# Tuning a minibinder against a molybdopterin-binding oxidoreductase domain

The starting design is a 63-residue minibinder that lays its fourth strand alongside a strand of the target, an oxidoreductase molybdopterin-binding domain-containing protein from Chloroflexota.

Target sequence: MQNHEHDPLRPHAHEPNPEPPHDDPTITVVAPHGETFLVTPEMLRQWPATTAHHCFIVSTGHGTSGPFDFTGVTLPDLCSALGIAPTWREAEIVSADGFGTRITREEAAPNAPIGPVVLAYACNGEPLSRRAGLVRLIVPGERDDALRQVKWVATVRFVSL

Starting design: MKYKGYTLEIIEVDEDDDFRYYEISAVTKNGNEFFMYVKVPKDSDLDELFKEIEKKIRNHIDF

Modelled complex:
Amino acid sequence: MQNHEHDPLRPHAHEPNPEPPHDDPTITVVAPHGETFLVTPEMLRQWPATTAHHCFIVSTGHGTSGPFDFTGVTLPDLCSALGIAPTWREAEIVSADGFGTRITREEAAPNAPIGPVVLAYACNGEPLSRRAGLVRLIVPGERDDALRQVKWVATVRFVSL
Amino acid sequence: MKYKGYTLEIIEVDEDDDFRYYEISAVTKNGNEFFMYVKVPKDSDLDELFKEIEKKIRNHIDF
């Protein structure tokens, strides 16, 4: 407990962000030609695991958190597990709340300078809580605000041309 | 439009009786992008739209 004291004119409990989206961690993955797959965190845990070490989450107004080790599935390994050909140009990653980013195939390579980029289901060996995003896109090389590190990943869409 | 040094593009993409729906796209100073889909009441002003944009960003850049 930090704060501690009760002051009705300073509602500490209301400083945290709004309620997270619903608690369904199921991800819709869309292949370049439109085939869809439903992917759960349980399925992610059964596929090859990659850990991104010494990650920080930078947040203007809340400071920098970390270091963390995030464990998840890389986008190439996700594609391999689902049988999606490695011909896509970018992946569009969208949260249940509509926030999103795009990751190029070059960025998604496990050895990319900003990598390894992972759809993370665990932080320091523990499952991600609902507040922490359930499944979160981790972009280790992002050192400004964590604007690409999408929480509550709900859609991953692979785009070719 | 700028947000923390990023250029924002704001496009109204749909509208119904009660809401306007926006796609906001941004490119960071390193050329990386983020975007969001935002719904606001139809009579919302620009300040209310920016409050929703900032709220959504804050939700994602926290741990």
């Amino acid at each position: 407990m930090q704060n501690h004291e009760h002051d009705p004119l300073r509602p500490h409990a209301h400083e945290p962000n709004p309620e997270p989206p619903h608690d369904d961690p199921t991800i819709t993955v869309v292949a370049p030609h439109g085939e869809t797959f439903l992917v759960t965190p349980e399925m992610l845990r059964q596929w090859p695991a990659t850990t991104a070490h010494h990650c920080f989450i930078v947040s203007t107004g809340h400071g920098t958190s970390g270091p963390f080790d995030f464990t998840g599935v890389t986008l190439p390994d996700l594609c391999s597990a689902l049988g999606i050909a490695p011909t896509w140009r970018e992946a569009e990653i969208v949260s249940a709340d509509g926030f999103g980013t795009r990751i190029t195939r070059e960025e998604a390579a496990p050895n990319a300078p900003i990598g390894p980029v992972v759809l993370a289901y665990a932080c320091n060996g523990e499952p991600l809580s609902r507040r922490a995003g359930l499944v979160r896109l981790i972009v280790p090389g992002e050192r400004d605000d964590a604007l690409r590190q999408v929480k509550w990943v709900a859609t991953v869409r692979f785009v070719s041309l | 439009m700028k947000y923390k040094g990023y250029t924002l593009e704001i496009i109204e993409v749909d509208e119904d009786d009660d809401f306007r729906y926006y796609e906001i796209s941004a490119v960071t100073k390193n050329g990386n992008e983020f975007f969001m889909y935002v719904k606001v009441p139809k009579d919302s002003d620009l300040d209310e739209l920016f409050k929703e944009i900032e709220k959504k960003i804050r939700n994602h850049i926290d741990f």

Binder Phe35 and Tyr37 pair through their backbones with target Gly100 and Gly98. The binder's helix brings Lys56 and His60 against target Asp97 and Phe99, and its final residue, Phe63, meets a hydrophobic patch around target Phe68.

All structures and outcomes here are computed, and none has been confirmed experimentally. Each step is built on and compared with the current lead, which remains the starting design until a variant improves on it.

## Step 1: E33Q and R58D

Binder Glu33 forms a salt bridge with target Arg102, and Arg58 on the helix rests against target His62. The model suggests that these substitutions leave affinity lower than before. Gln33 keeps a backbone hydrogen bond to target Thr101 but loses the salt bridge, while Asp58 only grazes His62. Either loss could be responsible.

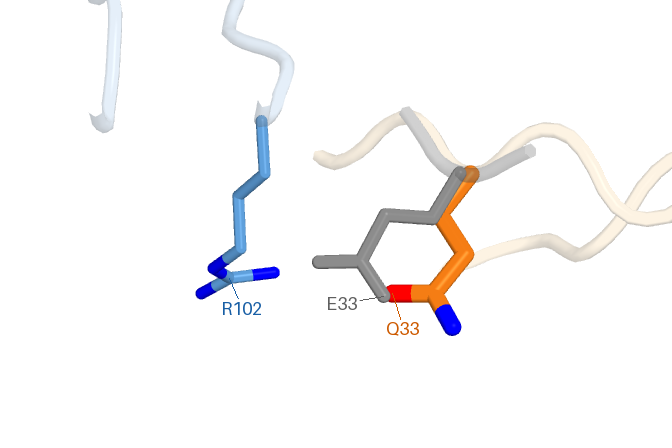
E33Q beside target Arg102, with the old side chain gray, the new one orange and the target blue. Each close-up shows one of several predicted models, with close polar atoms joined by dashes; only those that persist from model to model count as bonds in the text.

## Step 2: K56A

Binder Lys56 hydrogen-bonds to the backbone of target Asp97 and lies against Asp97 and Phe99. Our model suggests that K56A severely hinders recognition of the target. No reliable bound arrangement emerges. Alanine is probably too short to cover this surface.

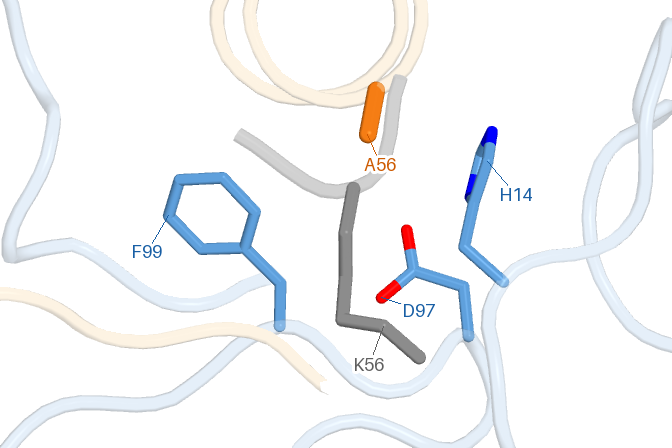
K56A with target His14, Asp97 and Phe99.

## Step 3: K56V

Valine now replaces the same lysine over target Asp97 and Phe99. Per the run, K56V appears to compromise predicted binding, though less than alanine does. Val56 still reaches Phe99 but loses Asp97, suggesting that nonpolar bulk recovers part of lysine's contribution.

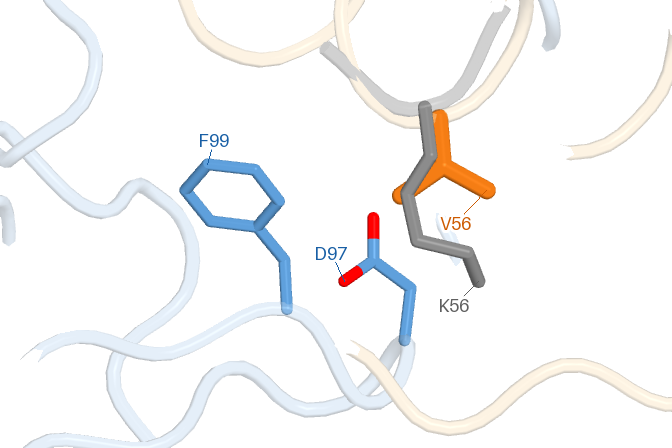
K56V with target Asp97 and Phe99.

## Step 4: F35H, H60L and F63E

Binder Phe35 covers target Glu92, Val94 and Gly100 through Arg102. Binder His60 hydrogen-bonds to target Asp97, and Phe63 contacts target Ile57, Phe68, Phe70 and Cys123. The model suggests that this trio leaves affinity far lower. It cannot place the binder with confidence. Removing histidine's polar ring and bringing charge to a hydrophobic patch are both plausible causes.

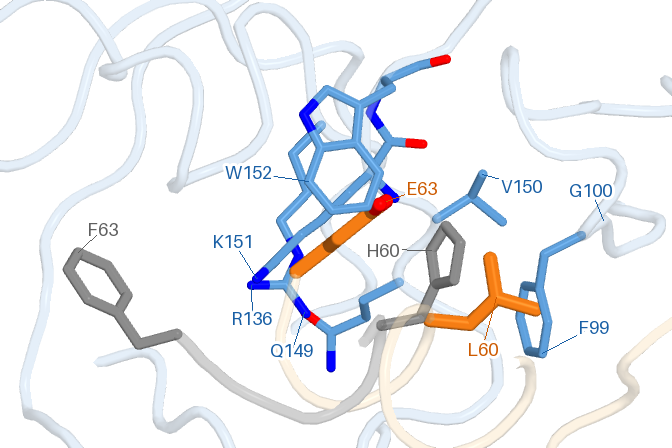
Overlay of H60L and F63E near target Phe99, Arg136, Lys151 and Trp152.

## Step 5: K4R, F35S and K56N

Binder Lys4 bonds with target Thr60 and Asp145, Phe35 spans the target's strands, and Lys56 covers target Asp97 and Phe99. Our model suggests that the combination greatly hinders recognition. Arg4 finds no lasting partner, Ser35 retains only backbone pairing, and Asn56 scarcely reaches the surface. Strand pairing seems insufficient without side-chain support.

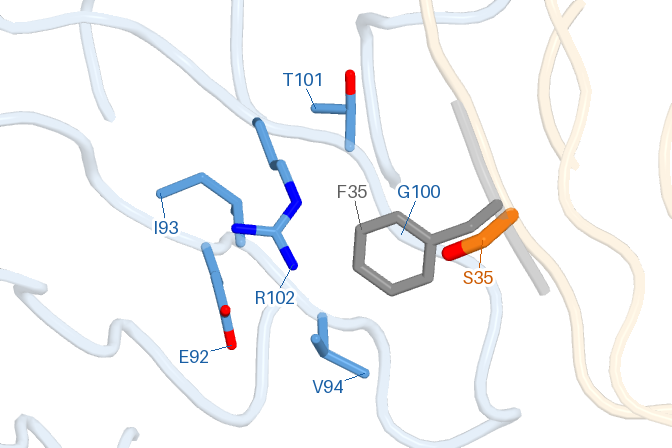
F35S with target Glu92, Val94, Gly100 and Arg102.

## Step 6: E33R, F35V and I57T

Binder Glu33 and Phe35 both contact target Arg102, while binder Ile57 just brushes target Phe99 and Leu147. In this run, the substitutions appear to compromise predicted binding. The binder shifts, with Arg33 pairing with target Glu90 and Thr57 reaching target Pro8 and Leu9. Val35 touches only target Gly100, so the new contacts probably fail to repay the lost aromatic coverage.

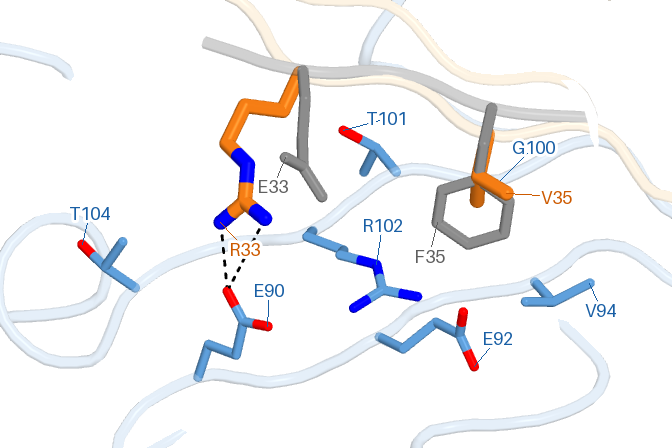
F35V and E33R with target Glu90, Val94, Gly100 and Arg102.

## Step 7: I61W

Ile61, in the binder's tail, nestles among target Ser59, Asp145, Ala146 and Leu147. The model suggests that I61W lowers affinity. Trp61 lies against target His62 instead, and binder Asp62 loses its hydrogen bond to Ser59. The large indole may be hard to accommodate without disturbing its neighbours.

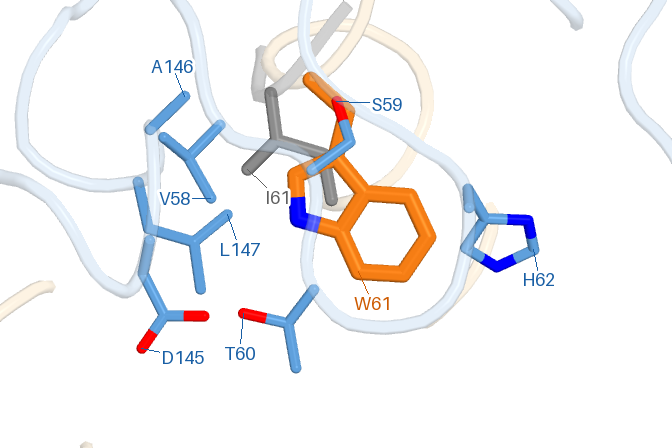
I61W with target Ser59, His62, Asp145 and Leu147.

## Step 8: H60R, I61V and F63V

Binder His60 sits among target Asp97, Phe99, Val150, Lys151 and Trp152. Ile61 meets the target's Asp145 loop, and Phe63 its hydrophobic patch. Our model suggests that these substitutions hinder recognition. The binder moves, and Arg60 gains a salt bridge to Asp97 but loses Val150 through Trp152. Both valines also give up some original partners, so poorer fit may outweigh the charge pairing.

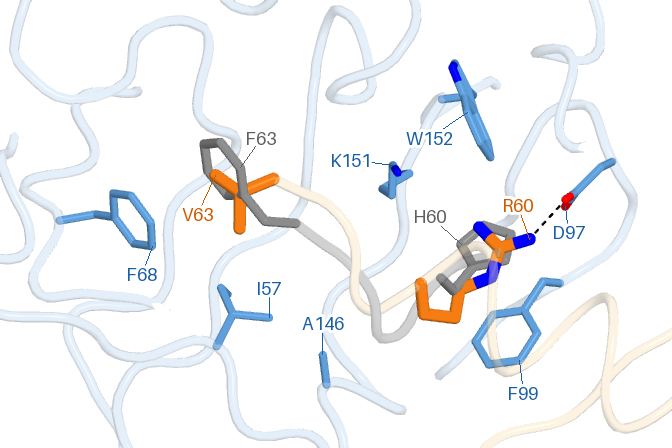
H60R and F63V with target Phe68, Asp97, Phe99 and Trp152.

## Step 9: K29N, F35D and R58P

Binder Lys29 forms a salt bridge with target Asp144, Phe35 lies across target Glu92 and Val94, and Arg58 touches target His62. Per the run, predicted binding appears badly compromised. No dependable complex is found. Aspartate could repel Glu92, and proline could disrupt the helix, but their effects cannot be separated.

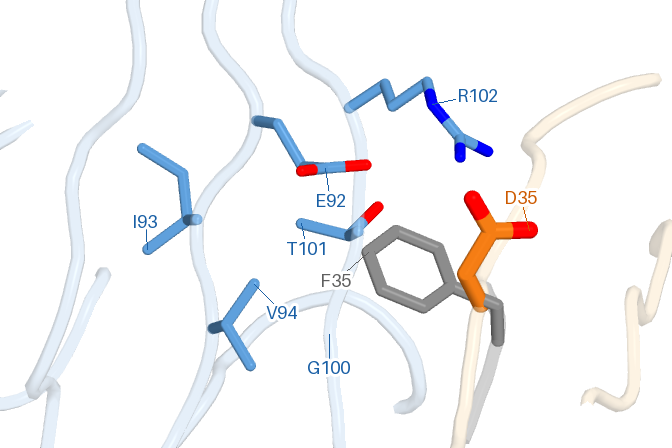
Overlay of F35D near target Glu92, Val94 and Arg102.

## Step 10: E33S and F35H

Binder Glu33 and Phe35 share a strand and both touch target Arg102. The model suggests that replacing them this way leaves affinity lower. Ser33 contacts target Arg148, and His35 hydrogen-bonds to target Glu92 while keeping the strand pairing. Neither reaches target Val94 or Arg102, which may cost more than the new polar contacts return.

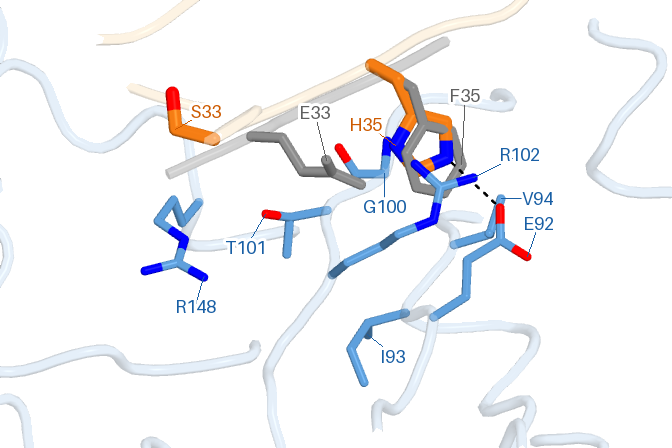
F35H and E33S with target Glu92, Val94, Arg102 and Arg148.

## Step 11: Y6Q, D62Q and F63S

Binder Tyr6 leans on target Leu147, Asp62 hydrogen-bonds to target Ser59 and His62, and Phe63 occupies the hydrophobic patch. Our model suggests that this set sharply hinders recognition. The binder's placement becomes uncertain, plausibly because polar groups replace aromatic rings at separate nonpolar sites.

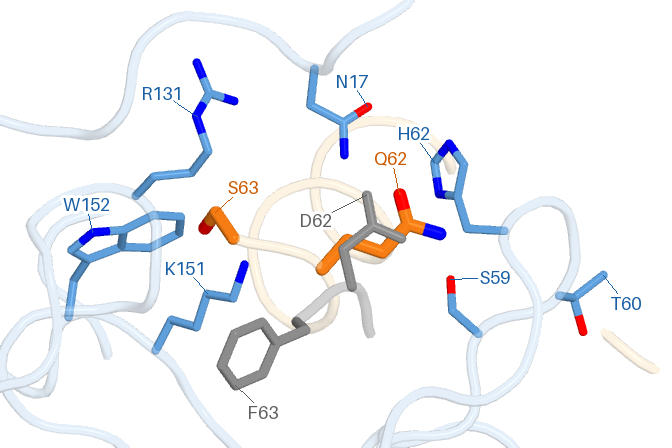
Overlay of F63S and D62Q near target Ser59, His62 and Lys151.

## Step 12: F35H, K55R and I57L

Binder Phe35 covers the target's strands, Lys55 touches target Pro18, and binder Ile57 skims target Phe99 and Leu147. In this run, the changes appear to weaken predicted binding. In a shifted complex, Leu57 settles against Phe99, but Arg55 leaves Pro18. His35 again misses target Val94 and Arg102, suggesting that histidine is an incomplete replacement for phenylalanine.

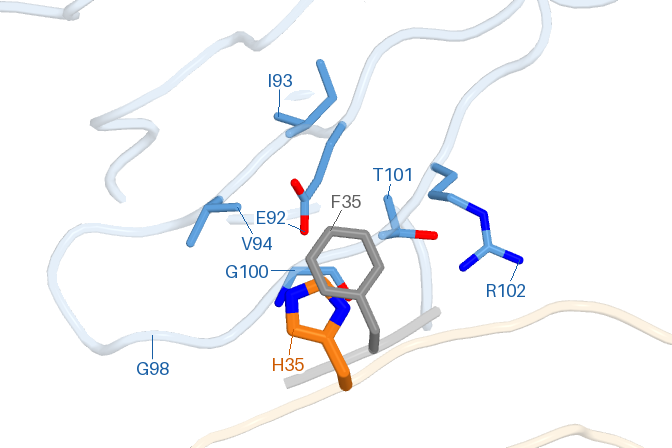
F35H with target Glu92, Val94, Gly100 and Arg102.

## Step 13: E23Q, D62L and F63V

Binder Glu23 has no consistent partner, Asp62 bonds to target Ser59 and His62, and Phe63 sits on the hydrophobic patch. The model suggests that affinity stays about where it was, so the current lead is unchanged. Leu62 contacts target Asn17 and His62, Val63 contacts target Ile57, Ser65 and Phe68, and both keep their backbone hydrogen bonds. The tail seems to tolerate these nonpolar residues, although new bonds from binder Asn30 and Asn32 to target Asp144 may mask a cost.

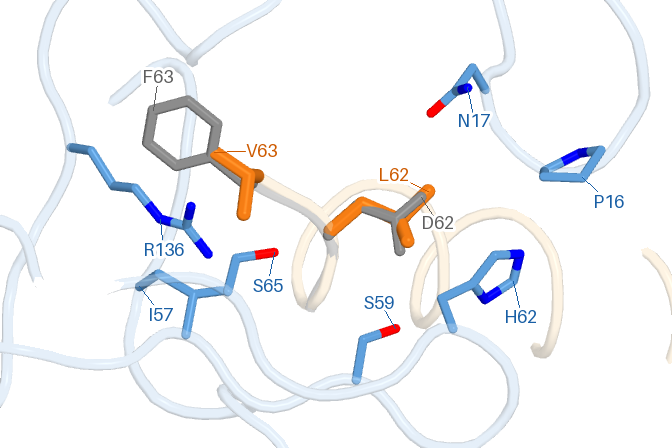
F63V and D62L with target Asn17, Ile57, His62 and Ser65.

## Step 14: E33M and I61W

Binder Glu33 pairs with target Arg102, and Ile61 contacts target Ser59 and Asp145 through Leu147. Our model suggests that the pair of substitutions hinders recognition. This time Trp61 keeps isoleucine's partners, but binder Asp62 no longer packs against target His62 and Met33 cannot form the salt bridge. Lost charge and added bulk may both matter.

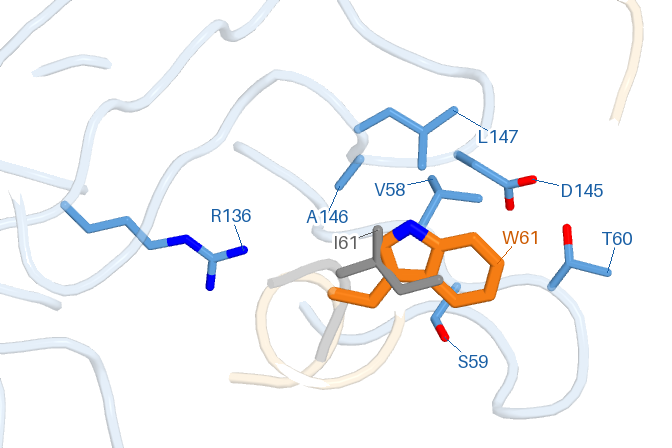
I61W with target Ser59, Asp145, Ala146 and Leu147.

## Step 15: D18E and P41L

Neither Asp18, in a binder loop, nor Pro41, on its fourth strand, has a stable target contact. Per the run, the substitutions appear to boost predicted binding, and this variant becomes the current lead. Neither new residue engages the target consistently, so the contacts do not explain the gain.

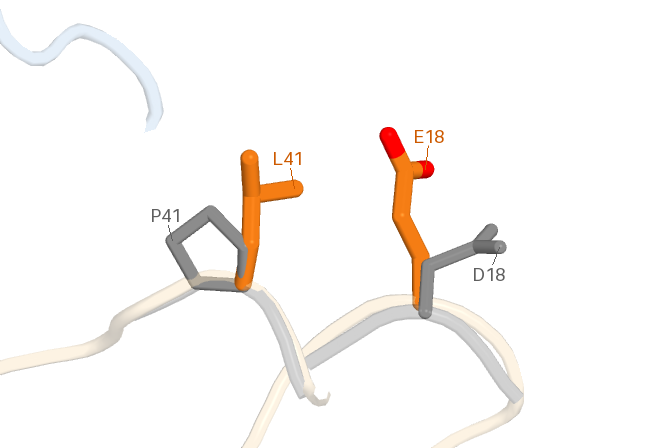
Overlay of D18E and P41L, with no target residue close enough to draw.

## Step 16: N32T

Asn32, on the binder's pairing strand, hydrogen-bonds to target Arg148 and rests against it. The model suggests that N32T leaves affinity higher, and it joins the current lead. Thr32 still touches Arg148 but now hydrogen-bonds to target Asp144. The binder shifts, and its Thr28 and Asn30 also bond to Asp144, while its Tyr3 and Lys4 lose contacts. Surrounding that carboxylate with hydrogen-bond donors probably outweighs those losses.

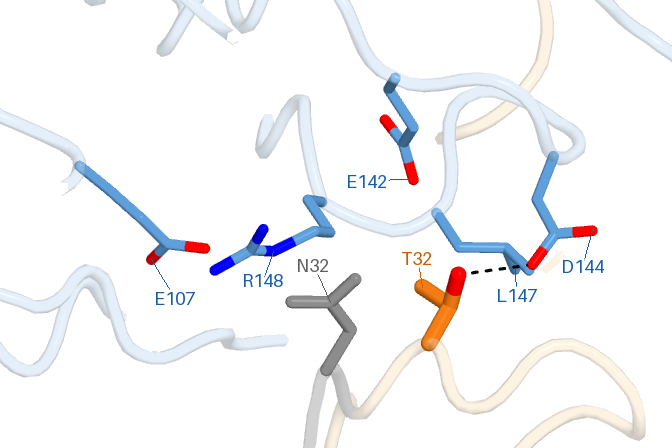
N32T with target Asp144, Leu147 and Arg148.

## Step 17: K4S, D62N and F63E

Binder Lys4 now lacks a regular partner, Asp62 bonds to target Ser59, and Phe63 contacts target Phe68, Phe70 and Cys123. Our model suggests that these substitutions strongly hinder recognition, so they are dropped. Ser4 stays unengaged, Asn62 bonds to target His62, and Glu63 leaves the hydrophobic patch for target Ser65. A carboxylate likely suits that patch poorly.

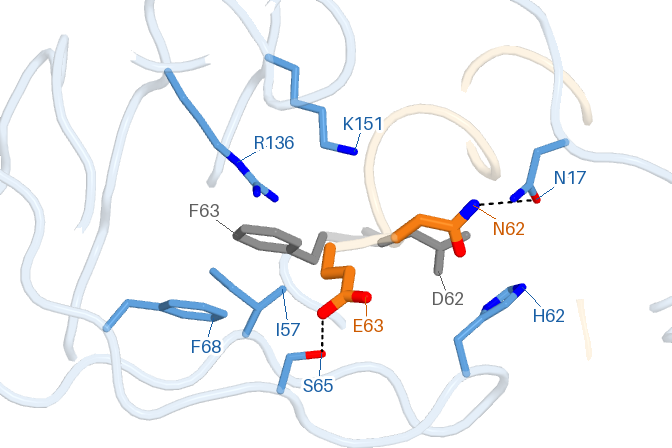
F63E and D62N with target His62, Ser65, Phe68 and Arg136.

## Step 18: S44A, K56I and D62G

Binder Ser44 sits in a loop without lasting target contact. Lys56 now only bonds to the backbone of target Asp97, and Asp62 meets target Ser59 and His62. In this run, the trio appears to boost predicted binding and enters the current lead.

Ala44 remains unengaged, Ile56 lies against target Phe99, and Gly62 makes a backbone-to-backbone hydrogen bond with target Asp145. Binder Glu23 also gains a salt bridge to target Arg102, and Tyr37 reaches target Val94. Isoleucine may supply bulk that alanine and valine lack, while glycine may let the tail bend closer. Neither is tested alone.

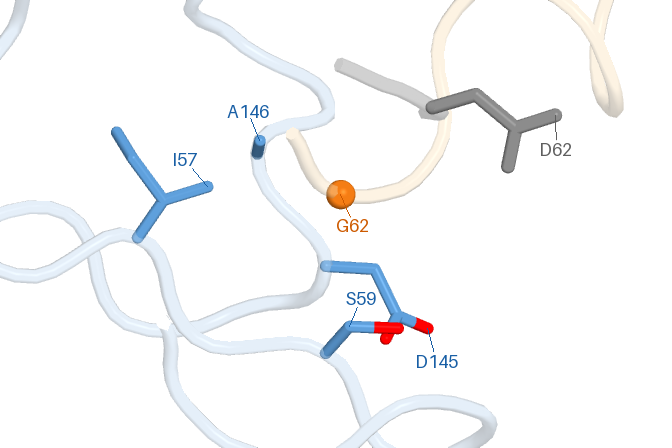
Overlay of D62G near target Ile57, Ser59, Asp145 and Ala146.

## Step 19: E18R, F34I and H60W

Binder Glu18 lies in a loop with no regular target partner, and Phe34, on the pairing strand, rests against target Phe99 and Leu147. Binder His60 hydrogen-bonds to target Asp97 and the backbone of Lys151 while touching Phe99 and Trp152. The model suggests that these substitutions leave affinity far lower than before, so the current lead stands. No trustworthy arrangement of the complex is found. Tryptophan may be too bulky for histidine's site, and isoleucine may cover Phe99 and Leu147 less well, but no single substitution can be assigned the blame.

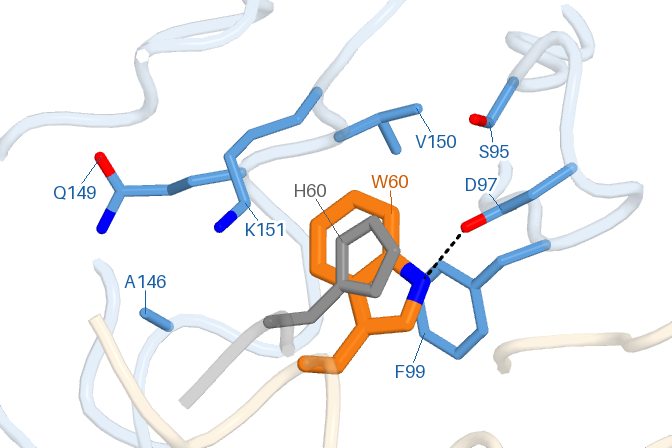
H60W with target Asp97, Phe99, Val150 and Lys151.

## The final design and what this target wants

The best design comes from step 18 and carries D18E, N32T, P41L, S44A, K56I and D62G. It is predicted to bind far better than the start, with a confidently modelled interface.

Final sequence: MKYKGYTLEIIEVDEDDEFRYYEISAVTKNGTEFFMYVKVLKDADLDELFKEIEKIIRNHIGF

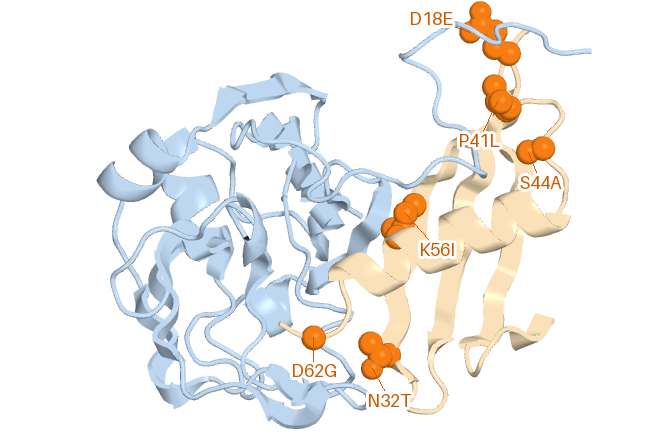
The final complex, with the target pale blue, the binder pale orange and side chains that differ from the start as orange spheres.

The predictions favor a binder strand paired with target Gly98 and Gly100, with phenylalanine at binder position 35 covering the adjoining surface. Every variant replacing that ring fares worse, although each also carries other substitutions. An acidic partner for target Arg102 looks useful too, supplied initially by binder Glu33 and finally by Glu23.

Around target Asp144, they favor small hydrogen-bond donors at binder positions 28, 30 and 32, with Thr32 the only improvement shown in isolation. Target Phe99 takes nonpolar cover from binder Phe34, Met36 and Ile56, while binder His60 fits between target Asp97 and Trp152. In the binder's tail, the favored combination is isoleucine at 61, glycine at 62 and a hydrophobic residue at 63.

The predictions argue against alanine or valine at binder position 56 and tryptophan at 61, each tested singly. With less certainty, because the substitutions come in groups, they also argue against replacing His60 or putting a polar or charged side chain at 63.